Scientist: How does a nanobody hold a site where hydrophobic side chains lie among charges of both signs? The target is a DUF4325 domain-containing protein from Methanobrevibacter.

Target sequence: MINEIKLADTINSNLGMRFAAEDLFNNLINDAPEIVMNFENVNFMSRSFAQEYVYQKEKNNSITIIEKNMPQNVKEMINIVISSLDD

Starting nanobody: QVQLVEYGGGSVQAGGYLRLSCVASGSKFRFYSMGWYRQAPGKERELVASITSGGSTNYADSVKGRFTISRDNAKNTVYLQMNSLKPEDTAVYYCAADLTEVINPDYWGQGTQVTVSS

This is the structural model for those sequences.
């Protein structure tokens, strides 16, 4: 079974707050091995949301997250965040 | 910003095998979905195999059961093991990368030739 989350419907078309990213992951169904994050109608992602989103994805590495419909500006913000990580 | 370099192309006889590798640099490979495309002369580039950042795989019907995609995040490398090669597998093979979906990948390698003779 694949759970799909339409982020604009579940949170907001503007993904602006760190706690919203934190809440998104805290509310995931842990027995679902794959989750689709659907970025349809997302207009914006803040740096603070992106930082928490990336952190949470790595923390919850047992869940396969598939991202669909991510707009280019959101990809750019995610790229900024992952490029700043210390490895 | 991501650079992709393919290795392992060459000529083999039908029924043979090759393993392609693609080394990524310039970004955090573990966050990227990776794919292998191929383009035969006179044909459009087609997706052959993909692997998500989390390891989920998908294959074109024409290669299913014969090709295997895998990744090694420690080496920033994605592989394509090609078994039971056929002349119709002859193509330039391209590595591709995207943060989400490799259907419209943001980054491409330069390609490596695979030639399968009868």
């Amino acid at each position: 079974m694949i759970n799909e989350i339409k982020l604009a419907d579940t949170i907001n078309s503007n993904l602006g707050m760190r706690f919203a990213a934190e809440d998104l992951f805290n509310n995931l169904i842990n027995d679902a091995p794959e989750i689709v994050m659907n970025f349809e109608n997302v207009n914006f992602m803040s740096r603070s949301f992106a930082q928490e989103y990336v952190y949470q994805k790595e923390k919850n590495n047992s869940i396969t997250i598939i991202e669909k419909n991510m707009p280019q500006n959101v990809k750019e913000m995610i790229n900024i965040v992952i490029s700043s990580l210390d490895d | 910003q991501v650079q992709l370099v393919e290795y392992g192309g060459g000529s083999v006889q039908a029924g043979g095998y090759l393993r392609l590798s693609c080394v990524a640099s310039g970004s955090k490979f573990r966050f990227y979905s990776m794919g292998w495309y191929r383009q035969a002369p006179g044909k459009e580039r087609e997706l052959v195999a993909s692997i998500t950042s989390g390891g989920s795989t998908n294959y074109a019907d024409s290669v299913k059961g014969r090709f295997t995609i895998s990744r090694d995040n420690a080496k920033n490398t994605v592989y394509l093991q090609m078994n039971s090669l056929k002349p119709e597998d002859t193509a330039v093979y391209y590595c591709a990368a995207d943060l989400t979906e490799v259907i419209n990948p943001d980054y491409w390698g330069q390609g490596t030739q695979v030639t399968v003779s009868s």

Colleague: It has to cover the nonpolar surface while leaving the charges paired or solvated. All structures and binding effects here are computed predictions, not measurements. Numbering is sequential along each chain, without an antibody scheme. Each variant is compared with the parent sequence, the best binder so far.

Scientist: What is the expected effect of F31->V/E101->L?

Colleague: It is expected to diminish binding greatly. In the parent sequence, CDR1's F31 lies against target V54, E58, I82 and L85, while CDR3's E101 touches target K68 and hydrogen-bonds to the N69 backbone. The variant cannot be placed reliably, so neither replacement can be singled out.

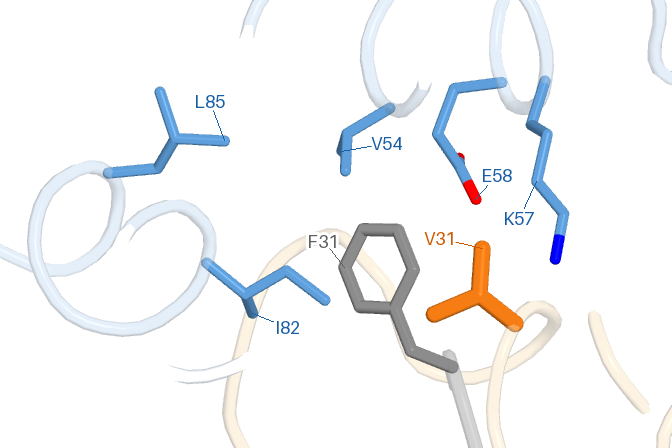
F31->V, old side chain gray and new orange, with target V54, E58, I82 and L85 in blue. Only one of the repeated predictions is pictured each time, with dashes for its possible hydrogen bonds; a bond that most other predictions lack is treated as absent in the text.

Scientist: Is R30->K/L99->V a favourable change?

Colleague: No, it is predicted to be very unfavourable. Binder R30 forms salt bridges with target E58 and D87, and binder L99 rests on target K75, I78 and N79. Both replacements keep their chemical class but lose reach, which may matter, though no dependable complex emerges to show it.

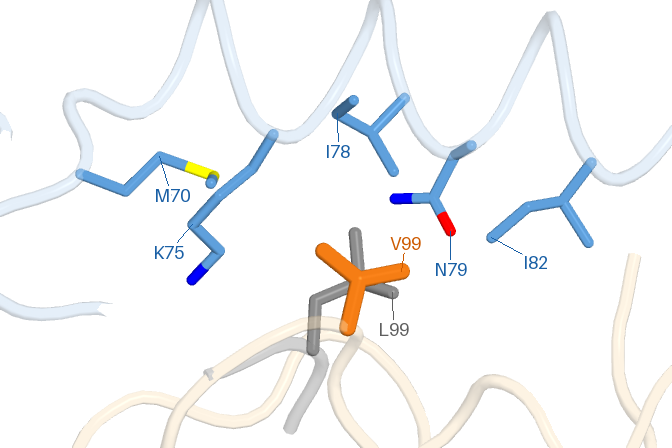
L99->V with target K75, I78 and N79.

Scientist: Would binding suffer with Y32->T/L99->Q?

Colleague: Yes, predicted binding suffers badly. Binder Y32 hydrogen-bonds to target N79 and leans on I82. Removing that ring while making position 99 polar plausibly costs nonpolar contact, but the variant's placement is uncertain.

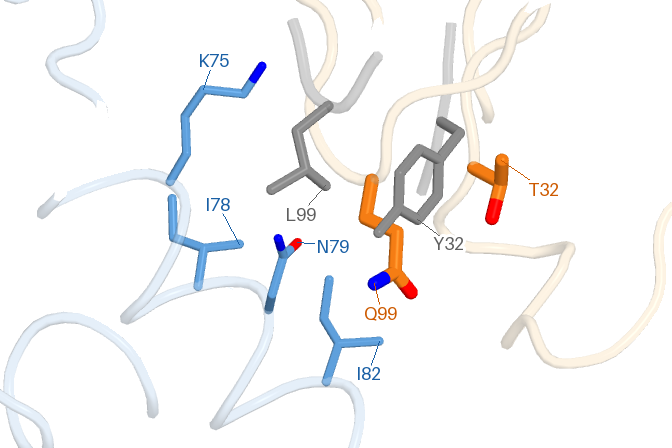
Y32->T/L99->Q with target I78, N79 and I82.

Scientist: Could G54->D cost the binder some grip?

Colleague: Yes, the modelled grip loosens. G54 in CDR2 has no stable contact, and aspartate touches target T64. Perhaps its charge sheds water without gaining a partner.

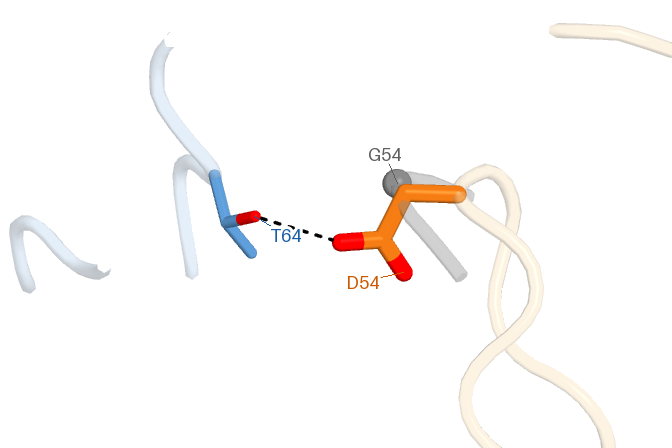
G54->D with target T64.

Scientist: Is G54->N a gain-of-affinity replacement?

Colleague: Yes, predicted affinity improves, and this becomes the parent sequence. Unlike glycine, asparagine hydrogen-bonds to target T64 and the backbone of N61 and I63. It is about the size of aspartate, so its neutral amide, able to donate hydrogen bonds, probably explains the better fit to this loop.

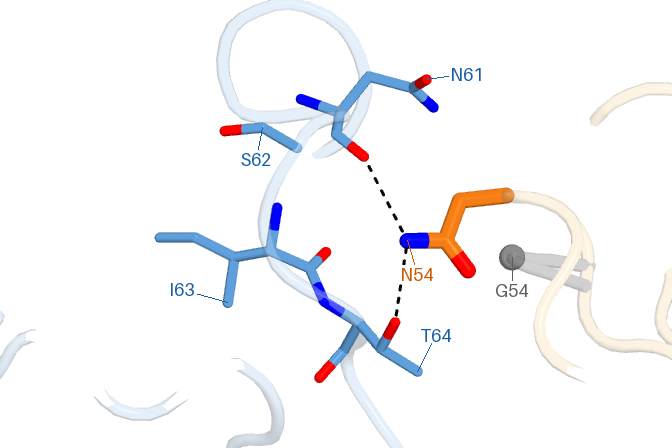
G54->N with target N61, I63 and T64.

Scientist: Would S56->F/T100->Y outcompete the parent sequence?

Colleague: No, it is predicted to lose heavily. Binder S56 grazes target T64, and binder T100 sits against target E67 and M70. Large rings might crowd these spots, but there is no trustworthy arrangement to inspect.

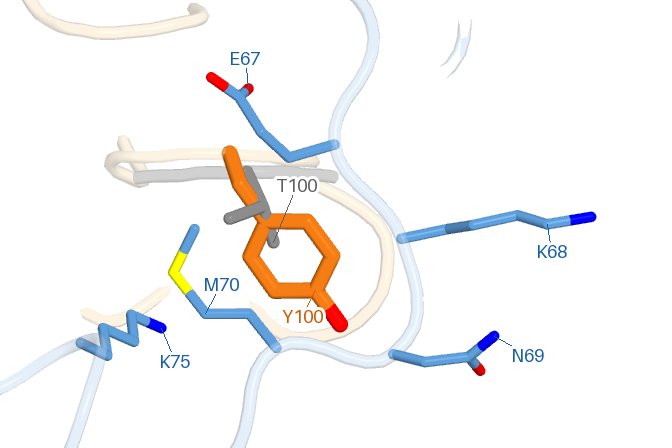
T100->Y with target E67 and M70.

Scientist: What should F31->L/L99->I do to binding?

Colleague: It is expected to diminish binding sharply. Binder L31 meets target K57 and E58, giving up the ring's hydrophobic partners V54, I82 and L85. Binder I99 keeps target K75 and I78 but drops N79. Binder K28 and R30 also lose target D87, and new hydrogen bonds to target S83 and D86 apparently fail to compensate.

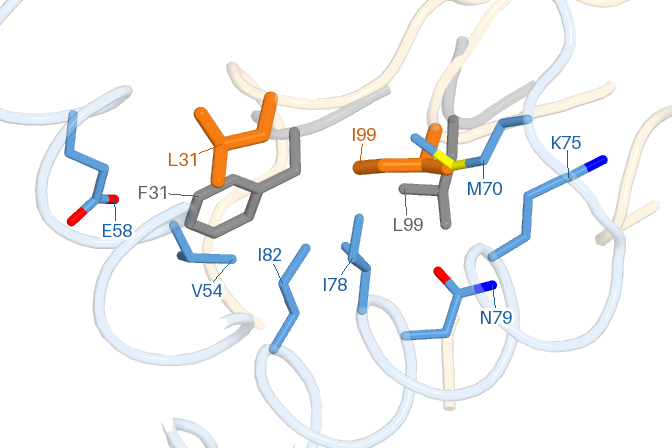
F31->L/L99->I with target V54, E58, I78 and I82.

Scientist: Is T52->I/D106->P favourable?

Colleague: No, the prediction is strongly unfavourable. Binder I52 settles against target I66, which threonine only brushes, but proline removes binder D106's salt bridge to target K75 and hydrogen bond to Q72. That loss is a plausible cause, though the replacements are not separated and contacts with target D87 also disappear.

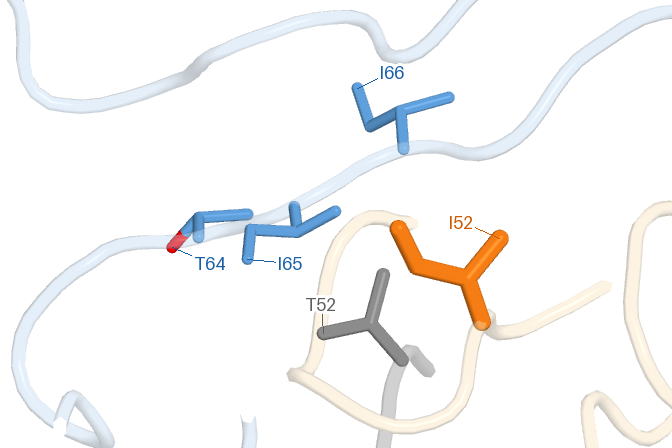
T52->I with target T64 and I66.

Scientist: With L99->F/Y107->F, would binding suffer?

Colleague: No, predicted binding improves, and both replacements are carried forward. Where leucine touches target K75, I78 and N79, binder F99 reaches target Y53, V54, K57, M70, I78 and I82, apparently filling a largely hydrophobic pocket between helices. Binder F107 also rests on target N79, which tyrosine hardly reaches, so the credit may be shared.

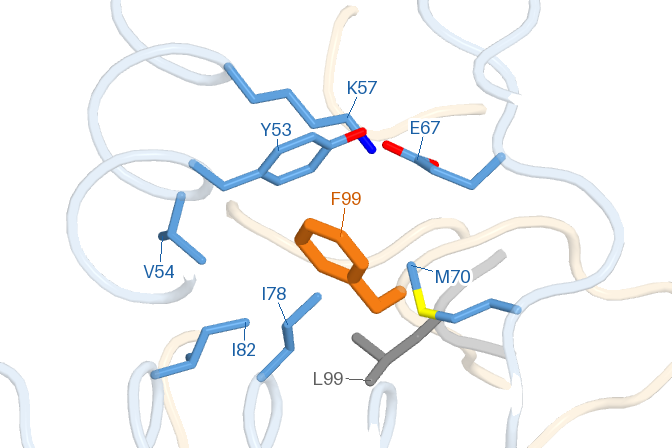
L99->F with target Y53, V54, M70, I78 and I82.

Scientist: Could F31->V/Y32->R weaken the grip?

Colleague: Yes, the computed grip loosens greatly, and no reliable bound arrangement emerges. Both original rings lie against target I82, so losing aromatic cover there is a reasonable suspicion.

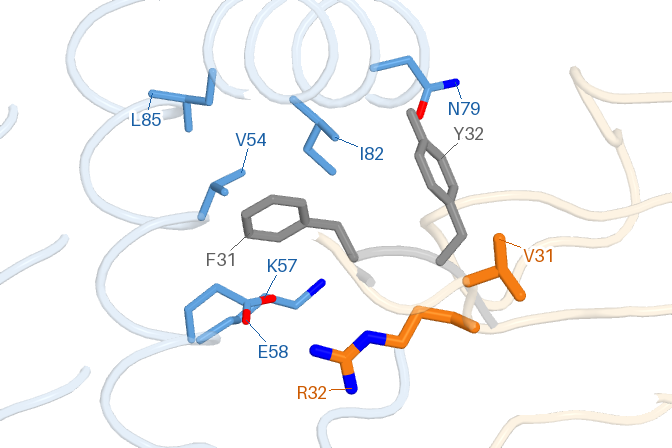
F31->V/Y32->R with target V54, N79, I82 and L85.

Scientist: Does S56->V/F99->P gain affinity?

Colleague: No, predicted affinity falls steeply. Binder V56 touches target T64 without serine's hydrogen bond. Binder P99 contacts target K75, I78 and N79, leaving most of the ring's pocket, and may also constrain CDR3.

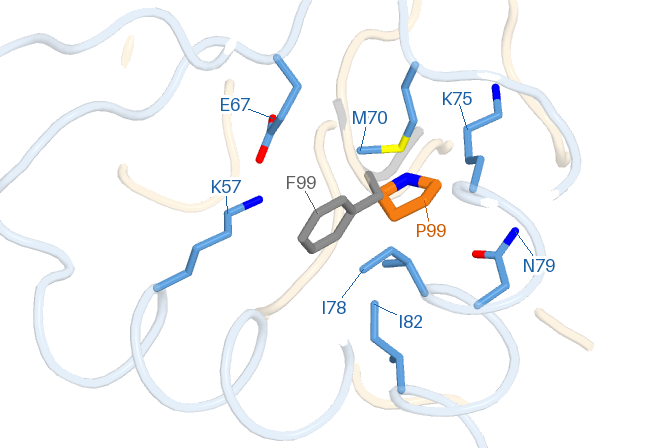
F99->P with target M70, K75, I78 and N79.

Scientist: Would R30->Y/D98->E outcompete the parent sequence?

Colleague: No, it is predicted to lose. Binder Y30 offers a hydrogen bond to target E58 in place of salt bridges to E58 and D87. Binder position 98 keeps its salt bridge to target K75, which suggests the lost positive charge matters, although binder N54 also loses its bonds to the target backbone.

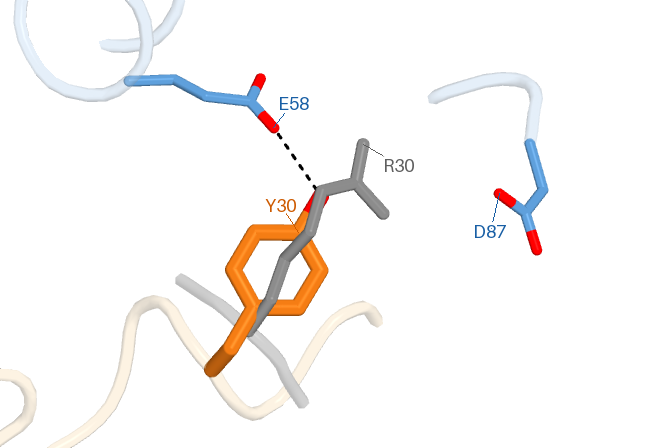
R30->Y with target E58 and D87.

Scientist: What is the expected effect of S56->N/D106->E?

Colleague: It is expected to diminish binding. Binder position 56 still hydrogen-bonds to target T64. Binder E106 keeps target Q72 and N79 but loses the K75 salt bridge, perhaps because the longer side chain misplaces its charge.

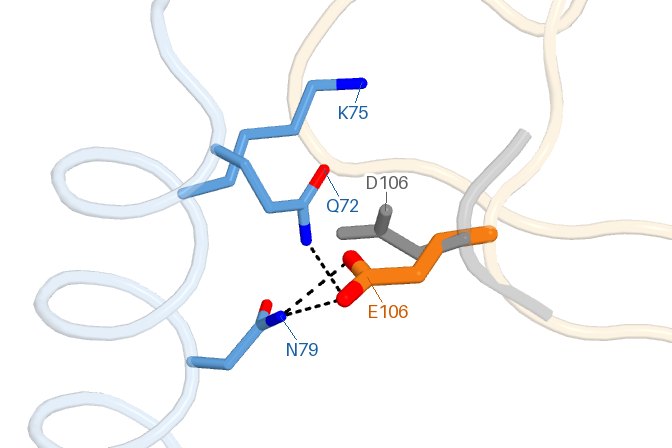
D106->E with target Q72, K75 and N79.

Scientist: Is F99->Y/E101->Q a favourable change?

Colleague: It is predicted to be roughly neutral, so the parent sequence stays. Binder Y99 keeps the ring's contacts except target M70. Binder Q101 trades a salt bridge with target K68 for a hydrogen bond to the E67 backbone. Both may be tolerated, or their effects may cancel.

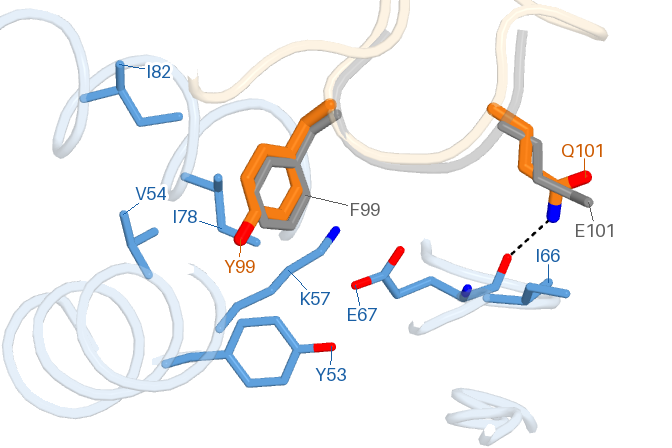
F99->Y/E101->Q with target Y53, V54, E67 and I78.

Scientist: Would binding suffer with T100->S/E101->D?

Colleague: No, modelled binding improves, and both join the parent sequence. Binder S100 keeps target E67 and M70 but releases K75. Binder D101 touches target K68 without glutamate's salt bridge and gains a backbone-to-backbone hydrogen bond with target E67. Smaller side chains may let CDR3 settle against that strand, though neither replacement is assessed alone.

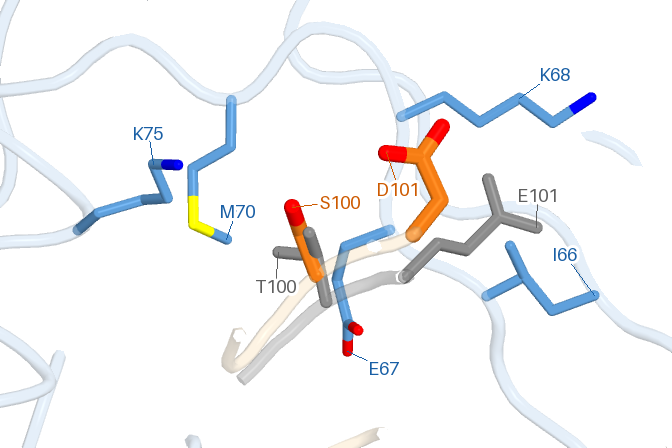
T100->S/E101->D with target E67, K68 and M70.

Scientist: Could F31->L alone cost some grip?

Colleague: Yes, the predicted grip loosens greatly. Leucine again contacts target K57 and E58 while abandoning V54, I82 and L85, and binder K28 loses its bond to the target L85 backbone. Hydrophobicity alone seems insufficient here without the ring's size and shape.

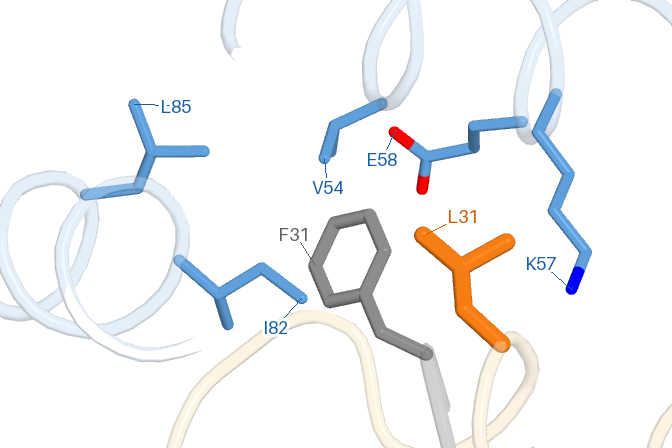
F31->L with target V54, K57, E58, I82 and L85.

Scientist: Which design is best overall?

Colleague: The one carrying G54->N/L99->F/T100->S/E101->D/Y107->F. It is predicted to bind far better than the start, with a confidently modelled interface.

Final sequence: QVQLVEYGGGSVQAGGYLRLSCVASGSKFRFYSMGWYRQAPGKERELVASITSNGSTNYADSVKGRFTISRDNAKNTVYLQMNSLKPEDTAVYYCAADFSDVINPDFWGQGTQVTVSS

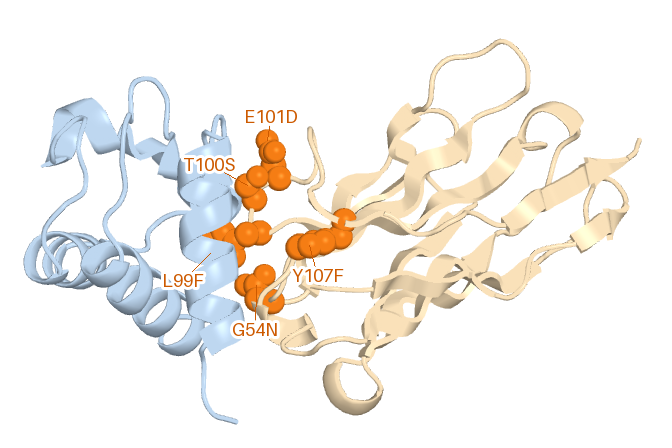
The final complex, target pale blue and binder pale orange, with side chains that differ from the start as orange spheres.

Scientist: What does this target want from a binder?

Colleague: The predictions favour aromatic rings against its hydrophobic helix faces: phenylalanine at binder position 31, alongside Y32, and phenylalanine or possibly tyrosine at 99. Around them they favour matched charges, with binder R30 facing target E58 and D87, and binder D98 and D106 facing target K75. A neutral amide at binder 54 suits the target loop from N61 to T64, and the small binder pair S100 and D101 suits the strand around target E67.

In the binder, they argue most directly against leucine at 31 and aspartate at 54. Less certainly, since these come from paired replacements, they discourage valine at 31, non-aromatic residues at 32 or 99, large rings at 56 or 100, and replacing R30 or D106.